User: The target is a sulfotransferase family protein from Alphaproteobacteria, possibly a single domain of it, and the design is an 88-residue minibinder.

Target sequence: MPRLETPVILFCSERSGSNMIAKIFDAHPQVCAPGASHLFKVMSECAYRYAPGSDDLRQAVLALFNAKVSQWAIDAWPSDERAALLTGLSHAGDMAAALYAAEAKAAGKPHVMMKENSSFRYLPMLTAQSTRPRILFMVRDPRDMAVSWTNGPVMRGGVLRAAERWRQDQAGYLETLAQLGPVTPVAFLRYEDILADPEGQLRRVCTMLDLPFSEEMLRFSERSSSARSDAQRSSMWSNLDKPLISDNTQKFRRELDDEQIAYIEAVAGPMMAAMGYETARQGQPAFGRFDTLEDLRAHLALTEPHNKPAYQDLPAEERARFEAWSRLYASMKARPPLSPGQLLKGHE

Starting binder: MRYRLLVLDTAERTVTVTDLEADDEEDHDRIVDDLVDGLADSDSEPADLDEFAEELRELFVRPDRRGVPFDAPNGLFVLVVREEDDDE

The predicted pose of the binder on its target:
Amino acid sequence: MPRLETPVILFCSERSGSNMIAKIFDAHPQVCAPGASHLFKVMSECAYRYAPGSDDLRQAVLALFNAKVSQWAIDAWPSDERAALLTGLSHAGDMAAALYAAEAKAAGKPHVMMKENSSFRYLPMLTAQSTRPRILFMVRDPRDMAVSWTNGPVMRGGVLRAAERWRQDQAGYLETLAQLGPVTPVAFLRYEDILADPEGQLRRVCTMLDLPFSEEMLRFSERSSSARSDAQRSSMWSNLDKPLISDNTQKFRRELDDEQIAYIEAVAGPMMAAMGYETARQGQPAFGRFDTLEDLRAHLALTEPHNKPAYQDLPAEERARFEAWSRLYASMKARPPLSPGQLLKGHE
Amino acid sequence: MRYRLLVLDTAERTVTVTDLEADDEEDHDRIVDDLVDGLADSDSEPADLDEFAEELRELFVRPDRRGVPFDAPNGLFVLVVREEDDDE
């Protein structure tokens, strides 16, 4: 009966380096950090619409798993073998955990890292079968996060949405960390610090998470390029980081205007100070040429992007996958909630 | 009644959480005094510490109040929350 007794859960905002840190930890010989599945996110929203232990619930979890964009090793299994993982399980959280545990087992790795953004929103489902989660709390300068947000095709909105989401996320994570209590190990990490000192930061984080450090975490580039390249050998960060790292910190100074920076610092400044980020105002609000934050926001809103590239502009194969996932998600949300009496009866 | 104290040490990059127990108003006052005394060497202004103390007293009597943060100049961030019941 697979369970996640001590999963490592990533607390990290979007566009704050979650993919990078997951790849680093997946390089660890004892840690399985599979790509995003959205299992816990969707099931926290939809599971109460299914009778516990029902075939309908198991089929919904499997359909959601099969529709994910990320590829896991167990995707190559026969479908009945994946379905067998869920046999005898009653709750969606246990079913999601069984899939993560099977992925780790297939990789021969005893530890699982879960990368599911905004995880504080569905942490009760994640911890229902776990007694001791471990937390990696990672933050990025919201000014650089906003640059990444506006330049990427993934996220809706721009600087306004990024700043507001960053502040909401850090507040939610800090409150959740306090509520988890003193028995939950927490490693705190800034994106900028790991870029500056990868080995030092990873050794510290592994110690706080009760994991042995592994040099494989530093040598990610050797695994991706080693079969073909005679190139000068360096640490994974030296090969990946030299041209990109200088561009990945302080990018806001050349890519955002003064009013965008002022907005981010006005919205997020106190929390930025708490996370060790220096601002021009030392956390005091400043609204540029405007009298109020509301006036500054209203001005910036005139040019705030509203959408990613249009749905019709996506490549046909990507559009088809998005449509399939969206139909599945919509059908699960449209299912009527079970009454309390129906939940108590089970699936008869 | 249980509360939780989260301390984020900006310089050490650490987060720690400690249980705070309070059975009555005298316990709440003791917790406030202890936290303010602990922050006395933080270079915080007395008015800021007075405001923090006032917000803590509001947390103790208002169950719907969110946590009370304090950002000290010496690089400590603290957050005091009321522990949520298991049934909620």
């Amino acid at each position: 009966m697979p369970r996640l007794e001590t999963p490592v859960i990533l607390f990290c905002s979007e566009r704050s380096g979650s993919n990078m840190i997951a790849k680093i930890f997946d390089a660890h010989p004892q840690v399985c950090a599979p790509g995003a599945s959205h299992l816990f996110k969707v099931m926290s929203e939809c599971a109460y619409r299914y009778a516990p232990g029902s075939d309908d619930l198991r089929q919904a979890v499997l359909a959601l798993f099969n529709a994910k964009v990320s590829q896991w090793a167990i995707d190559a299994w026969p479908s009945d073998e994946r379905a067998a993982l869920l046999t005898g399980l009653s709750h969606a959280g246990d079913m999601a955990a069984a899939l993560y545990a099977a992925e780790a087992k297939a990789a021969g790795k005893p530890h699982v890292m879960m990368k599911e953004n905004s995880s504080f929103r569905y942490l009760p489902m994640l911890t229902a079968q776990s007694t001791r989660p471990r937390i990696l709390f990672m933050v990025r300068d919201p000014r650089d996060m906003a640059v990444s947000w506006t330049n990427g095709p993934v996220m809706r909105g721009g600087v306004l949405r990024a700043a507001e989401r960053w502040r909401q996320d850090q507040a939610g994570y800090l409150e959740t960390l306090a509520q988890l209590g003193p028995v939950t190990p927490v490693a705190f990490l800034r994106y900028e610090d790991i870029l500056a000192d990868p080995e030092g930061q990873l050794r510290r984080v592994c110690t706080m998470l009760d994991l042995p450090f592994s040099e494989e975490m530093l040598r990610f580039s050797e695994r991706s390029s080693s079969a073909r390249s005679d190139a000068q050998r360096s640490s994974m960060w030296s090969n990946l980081d030299k041209p990109l790292i200088s561009d990945n910190t302080q990018k806001f100074r050349r890519e955002l205007d003064d009013e965008q920076i002022a907005y981010i610092e006005a919205v997020a400044g106190p929390m930025m100070a708490a996370m060790g980020y220096e601002t021009a105002r030392q956390g005091q609000p400043a609204f540029g040429r405007f009298d109020t934050l509301e006036d500054l926001r209203a001005h910036l809103a005139l040019t705030e992007p509203h959408n990613k590239p249009a749905y019709q502009d996506l490549p046909a194969e990507e559009r088809a996958r998005f449509e399939a996932w969206s139909r599945l998600y919509a059908s699960m949300k449209a299912r009527p909630p079970l009454s309390p009496g129906q939940l108590l009866k089970g699936h008869e | 009644m249980r509360y939780r104290l989260l301390v984020l040490d900006t310089a050490e990059r650490t987060v720690t959480v400690t249980d705070l127990e309070a059975d009555d108003e005298e316990d709440h006052d003791r917790i406030v005094d202890d936290l303010v005394d602990g922050l006395a060497d933080s270079d915080s202004e007395p008015a800021d510490l007075d405001e923090f103390a006032e917000e803590l007293r509001e947390l103790f009597v208002r169950p719907d109040r969110r946590g009370v943060p304090f950002d000290a100049p010496n690089g400590l961030f603290v957050l005091v929350v009321r522990e949520e019941d298991d049934d909620e």

What is the site like?

Model: The binder's strands lie across target helices bearing Leu174, Ala178, Gln179, Ala274 and Met275, and a target strand bearing Val186 and Phe188. Charged residues, including Glu175, Arg190 and Arg204, accompany this largely nonpolar surface. Every target residue discussed is numbered above 100, and every binder residue below. All structures and binding effects here are computed predictions, not experimental findings.

User: Each step builds on the best design so far, the parent. Is Arg13 to Gly tolerated without loss of affinity?

Model: Yes, and predicted affinity even improves greatly. Arg13, on the binder's second strand, forms a salt bridge with target Asp193 but sits near the positive Arg190. Glycine gives up the bridge, keeps the backbone hydrogen bond to Arg204 and adds a backbone-to-backbone bond with Phe188. Binder Thr10 also settles against Phe188 as Val15 leaves it. Less repulsion and closer backbone pairing probably explain the gain. This variant becomes the parent.

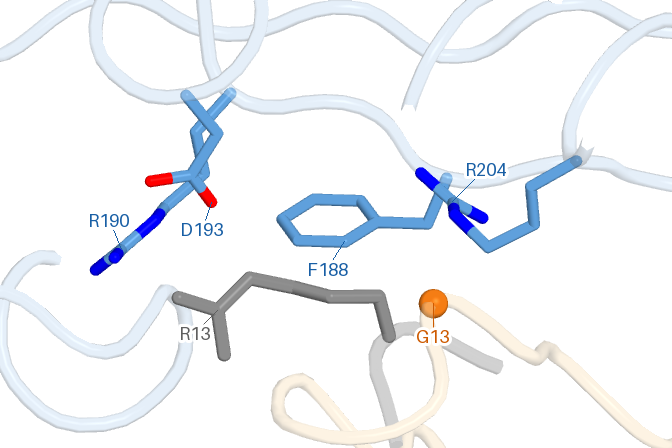
Arg13 to Gly, with the old side chain gray, the new residue orange, and target Phe188, Arg190, Asp193 and Arg204 blue. Each close-up shows one of several predicted models, with close polar atoms joined by dashes; only those that persist from model to model count as bonds in the text.

User: Would Val81 to His with Arg82 to Tyr hurt the binder's grip?

Model: Yes, it is predicted to weaken binding, so the parent stays. On the fourth strand, His81 only grazes target Ala178 and Gln179, as valine does, while Tyr82 loses the backbone hydrogen bond to Gln179. Binder Arg4 also stops resting against Ala178 and Gly181. This edge seems to loosen, though neither mutation can be blamed alone.

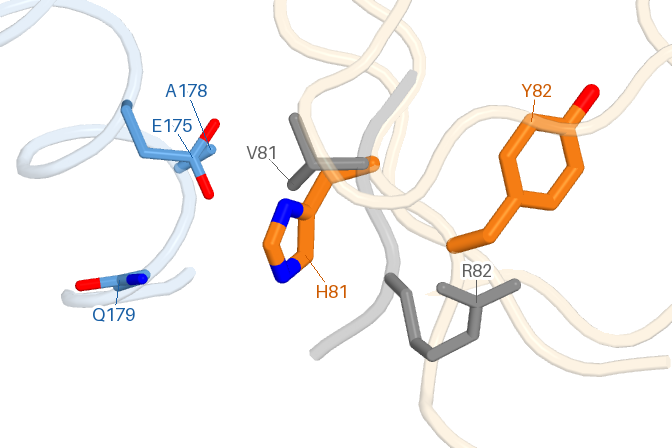
Val81 to His and Arg82 to Tyr beside target Glu175, Ala178 and Gln179.

User: Is the combination of Arg4 to Ser, Val15 to Gly and Arg82 to Leu an upgrade?

Model: No, it is a large predicted downgrade and is dropped. In the parent, first-strand Arg4 hydrogen-bonds to the backbone of target Ala178 and Gln179, second-strand Val15 touches Val186, and the backbone of Arg82 bonds to Gln179. The variant cannot be placed reliably on the target, so its contacts are unknown. Losing arginine's reach and valine's strand-favoring side chain could both contribute.

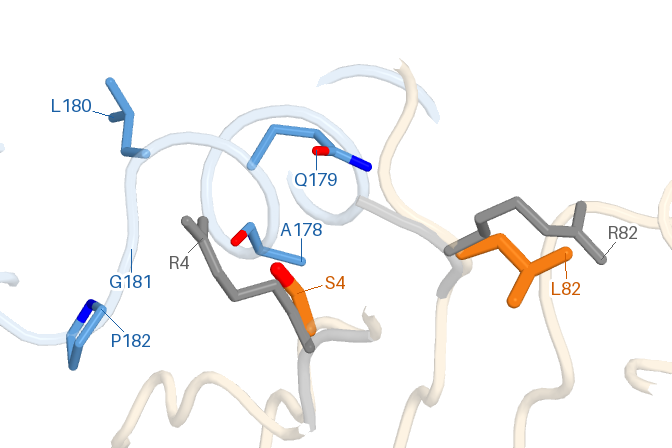
Arg4 to Ser and Arg82 to Leu, laid onto the parent's pose near target Ala178, Gln179 and Gly181.

User: Does combining Glu12 to Asp, Asp71 to Glu and Leu79 to Ile improve binding?

Model: No, predicted binding is far worse, and the parent stands. There, loop residue Glu12 brushes target Arg204 and Met208, third-strand Asp71 meets Ala273, and fourth-strand Leu79 lies against Leu174. No dependable bound arrangement emerges for the variant. Each mutation preserves charge or nonpolar character, which suggests that length or branching matters somewhere among them.

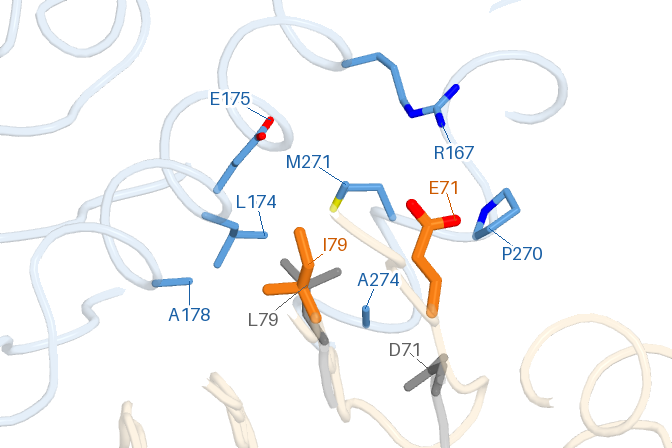
Asp71 to Glu and Leu79 to Ile near target Leu174, Pro270, Met271 and Ala274.

User: Do Gly13 to Gln, Asp19 to Glu and Glu84 to Met together reduce affinity?

Model: No, computed affinity stays about as it is, and the parent is kept. Gln13 trades the backbone pairing with target Phe188 for hydrogen bonds to Asp193, Gln201 and Arg204. Second-strand Glu19 still touches Pro182, and loop residue Met84 holds Gln179 while removing a negative charge near Glu175. Gains and losses may cancel, so glycine may not be the only option at position 13.

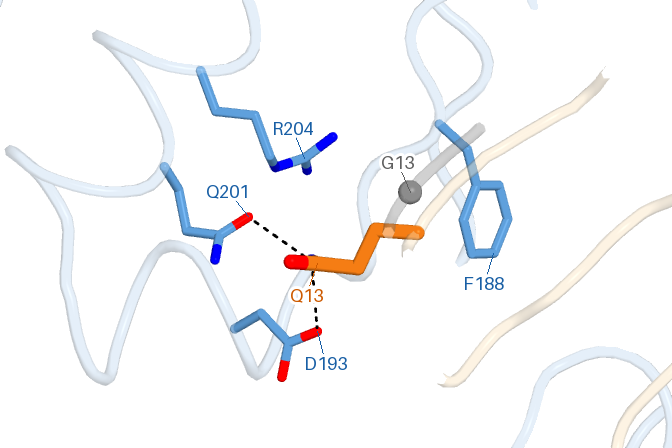
Gly13 to Gln with target Phe188, Asp193, Gln201 and Arg204.

User: Good or bad for binding: Asp19 to Arg with Val81 to Ser?

Model: Very bad, by prediction, so neither is kept. Arg19 still rests on target Pro182, and Ser81, like valine, only skims the helix around Ala178. The contacts do not explain so large a drop. The charge reversal may matter, or valine may support the binder's sheet better than serine.

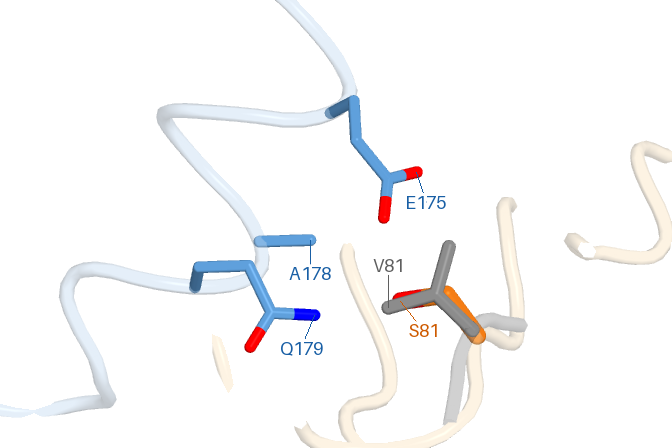
Val81 to Ser beside target Glu175, Ala178 and Gln179.

User: Are Arg4 to Met, Glu12 to Lys and Arg82 to Pro tolerated together without loss of affinity?

Model: No, predicted affinity falls sharply, and the parent remains. Met4 touches target Ala178 but cannot make arginine's hydrogen bonds. Pro82, which has no backbone amide hydrogen, loses the bond to Gln179. Lys12 gains a backbone bond to Arg204, apparently too little to offset the lost polar anchors.

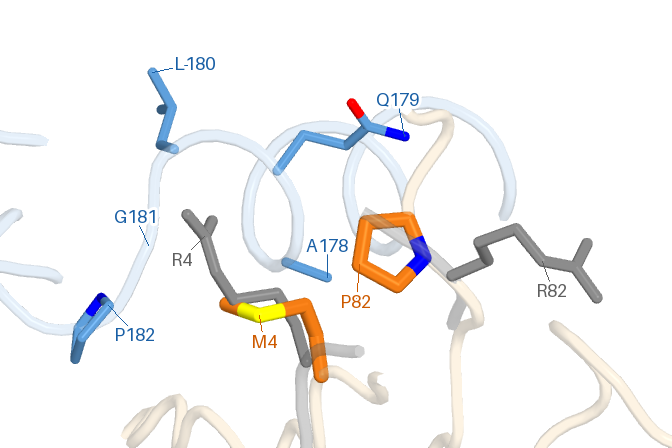
Arg4 to Met and Arg82 to Pro near target Ala178, Gln179, Gly181 and Pro182.

User: Would Pro69 to Glu with Ala72 to Ser hurt the binder's grip?

Model: No, it is expected to improve it, and both mutations enter the parent. Neither third-strand position touches the target consistently, before or after, so contacts offer no explanation. Replacing proline might let the strand form more regularly, but serine's contribution cannot be separated out.

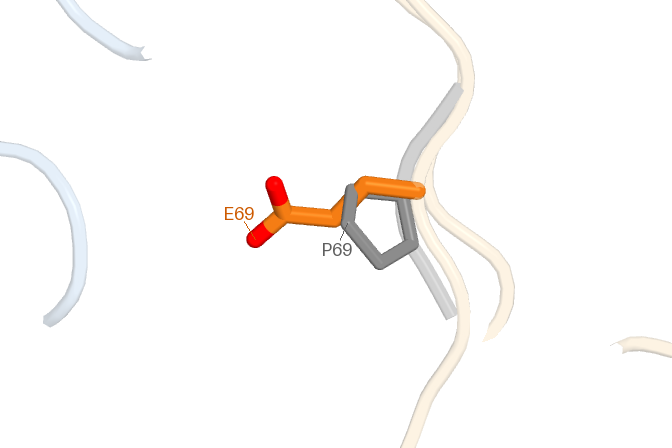
Pro69 to Glu, with no target residue close enough to be drawn.

User: Is the set of Phe77 to Tyr, Leu79 to Val and Glu84 to Tyr an upgrade over that parent?

Model: No, it is a predicted downgrade and is set aside. Fourth-strand Tyr77 keeps phenylalanine's contacts with target Leu174 and Ala274, but the shorter Val79 no longer reaches Leu174. Tyr84 lets go of Gln179, as does binder Arg82. Either thinner nonpolar packing or the missing hydrogen bonds could be responsible.

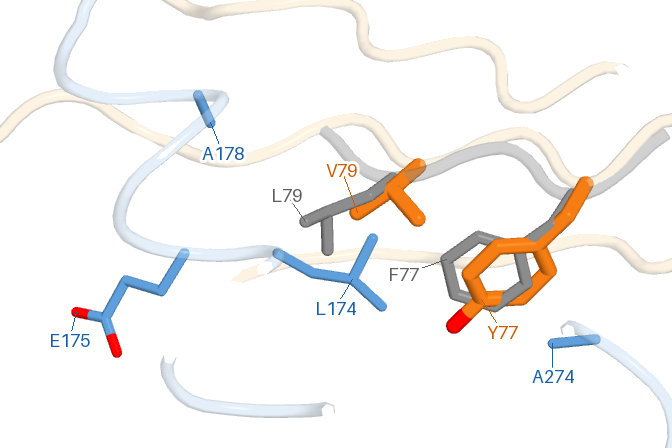
Phe77 to Tyr and Leu79 to Val with target Leu174, Glu175, Ala178 and Ala274.

User: Does Asp71 to Leu improve binding?

Model: No, it is roughly neutral in the predictions, so the parent keeps aspartate. Asp71 touches target Ala273 and hydrogen-bonds to the backbone of Ala274. Leucine lies against both alanines without that bond, and binder Arg66 loses its salt bridge to Glu175. The added nonpolar contact seems to balance the polar losses.

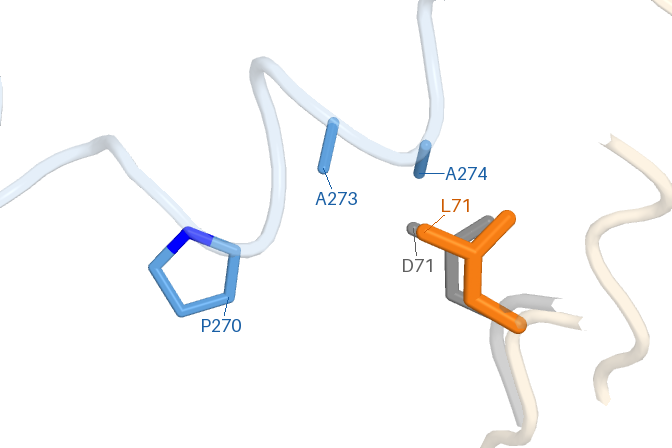
Asp71 to Leu beside target Pro270, Ala273 and Ala274.

User: Does Arg4 to Glu reduce the binder's affinity?

Model: Yes, it reduces modelled affinity, and arginine stays. Glu4 still touches target Ala178 but loses Gly181 and the hydrogen bonds to the Ala178 and Gln179 backbone. Carbonyl oxygens exposed at a helix end suit a positive hydrogen-bond donor, which probably explains the preference for arginine.

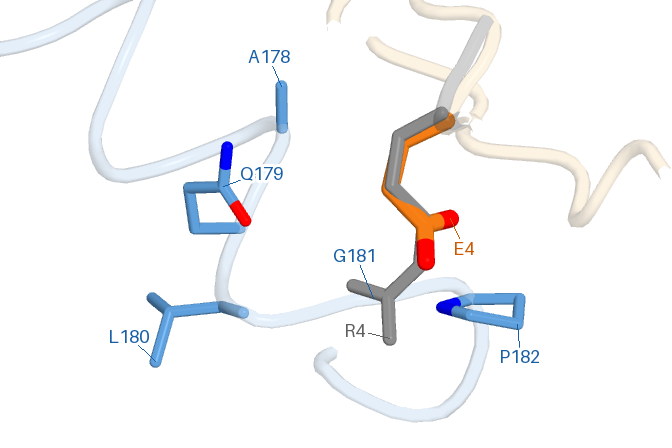
Arg4 to Glu near target Ala178, Gln179 and Gly181.

User: Good or bad for binding: Leu8 to Tyr?

Model: Bad, with a large predicted loss, so it is discarded. Leu8, on the first strand, nestles against target Phe188 and Met275. The variant has no trustworthy placement from which to read contacts, but a bulky ring with a polar hydroxyl plausibly fits this nonpolar spot poorly.

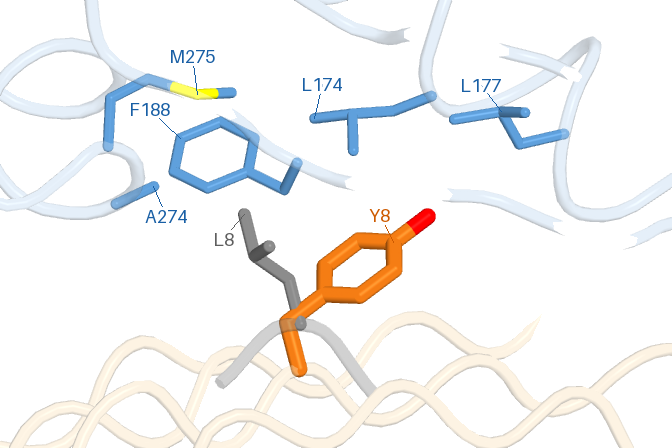
Leu8 to Tyr, laid onto the parent's pose among target Leu174, Phe188, Ala274 and Met275.

User: Is Leu8 to Ile tolerated without loss of affinity?

Model: No, much of the predicted affinity is lost, and leucine stays. Ile8 keeps target Phe188 but misses Met275. Binder Leu6 and Leu79 also come away from Leu174, and Val17 from Ala178. Isoleucine is the same size but branches nearer the backbone. Taken with the tyrosine result, this suggests that leucine's shape helps seat the surrounding sheet.

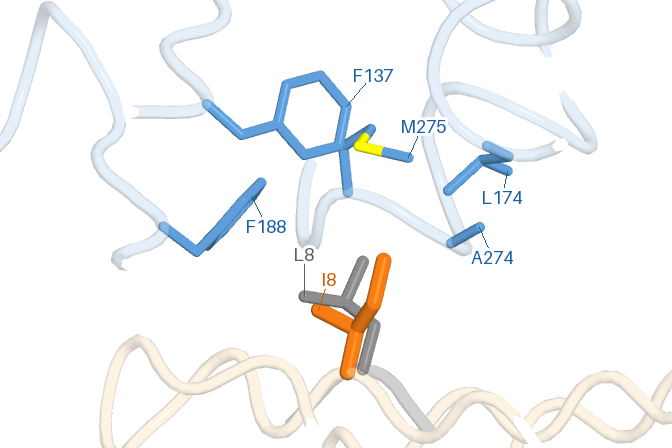
Leu8 to Ile among target Phe137, Leu174, Phe188 and Met275.

User: Would Asp71 to Leu, Phe77 to Val and Glu84 to Gln together hurt the binder's grip?

Model: No, predicted binding improves, and all three are carried forward. Leu71 now lies against target Pro270, Met271 and Ala274, while the smaller Val77 retains Leu174 and Ala274. Gln84 holds Gln179 without putting a negative charge near Glu175. Binder Thr10 and Leu76 gain hydrogen bonds to the Ala274 backbone, and Glu69 forms a salt bridge with Arg167. Leu71 alone is neutral, so the gain appears to need at least one of its companions, perhaps through closer seating or reduced repulsion.

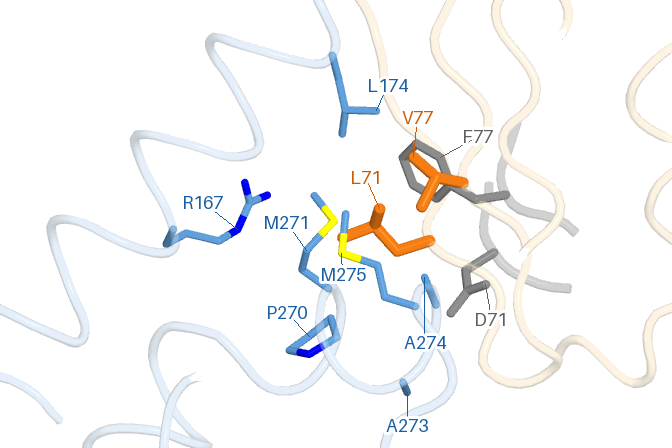
Asp71 to Leu and Phe77 to Val with target Arg167, Leu174, Pro270, Met271 and Ala274.

User: Which design comes out best overall?

Model: The one from that step, which is predicted to bind far better than the start. It carries Arg13 to Gly, Pro69 to Glu, Asp71 to Leu, Ala72 to Ser, Phe77 to Val and Glu84 to Gln.

Final binder: MRYRLLVLDTAEGTVTVTDLEADDEEDHDRIVDDLVDGLADSDSEPADLDEFAEELRELFVRPDRRGVEFLSPNGLVVLVVREQDDDE

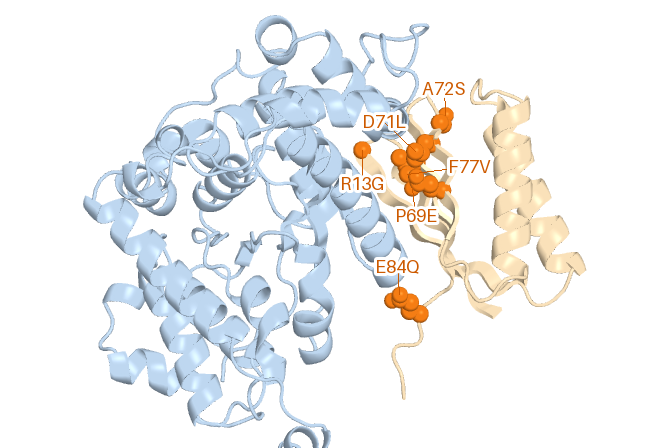
The whole final complex, with the target pale blue, the binder pale orange and the side chains that differ from the start as orange spheres.

User: What does this target want from a binder?

Model: The predictions favor a closely fitted nonpolar center: binder Leu8 against target Phe188 and Met275, with Leu6 and Leu79 on Leu174. At the edges, they favor a long hydrogen-bond donor like Arg4 for the Ala178 and Gln179 backbone, backbone bonds from binder positions 82 and 84 to Gln179, and glycine over arginine at position 13, beside target Arg190. Nonpolar Leu71, compact Val77 and neutral Gln84 are favored as a group, as are Glu69 and Ser72.

They argue against tyrosine or isoleucine at position 8 and glutamate at position 4. Replacing Leu79, Val81 or Arg82 also looks risky, although that evidence comes only from combined mutations.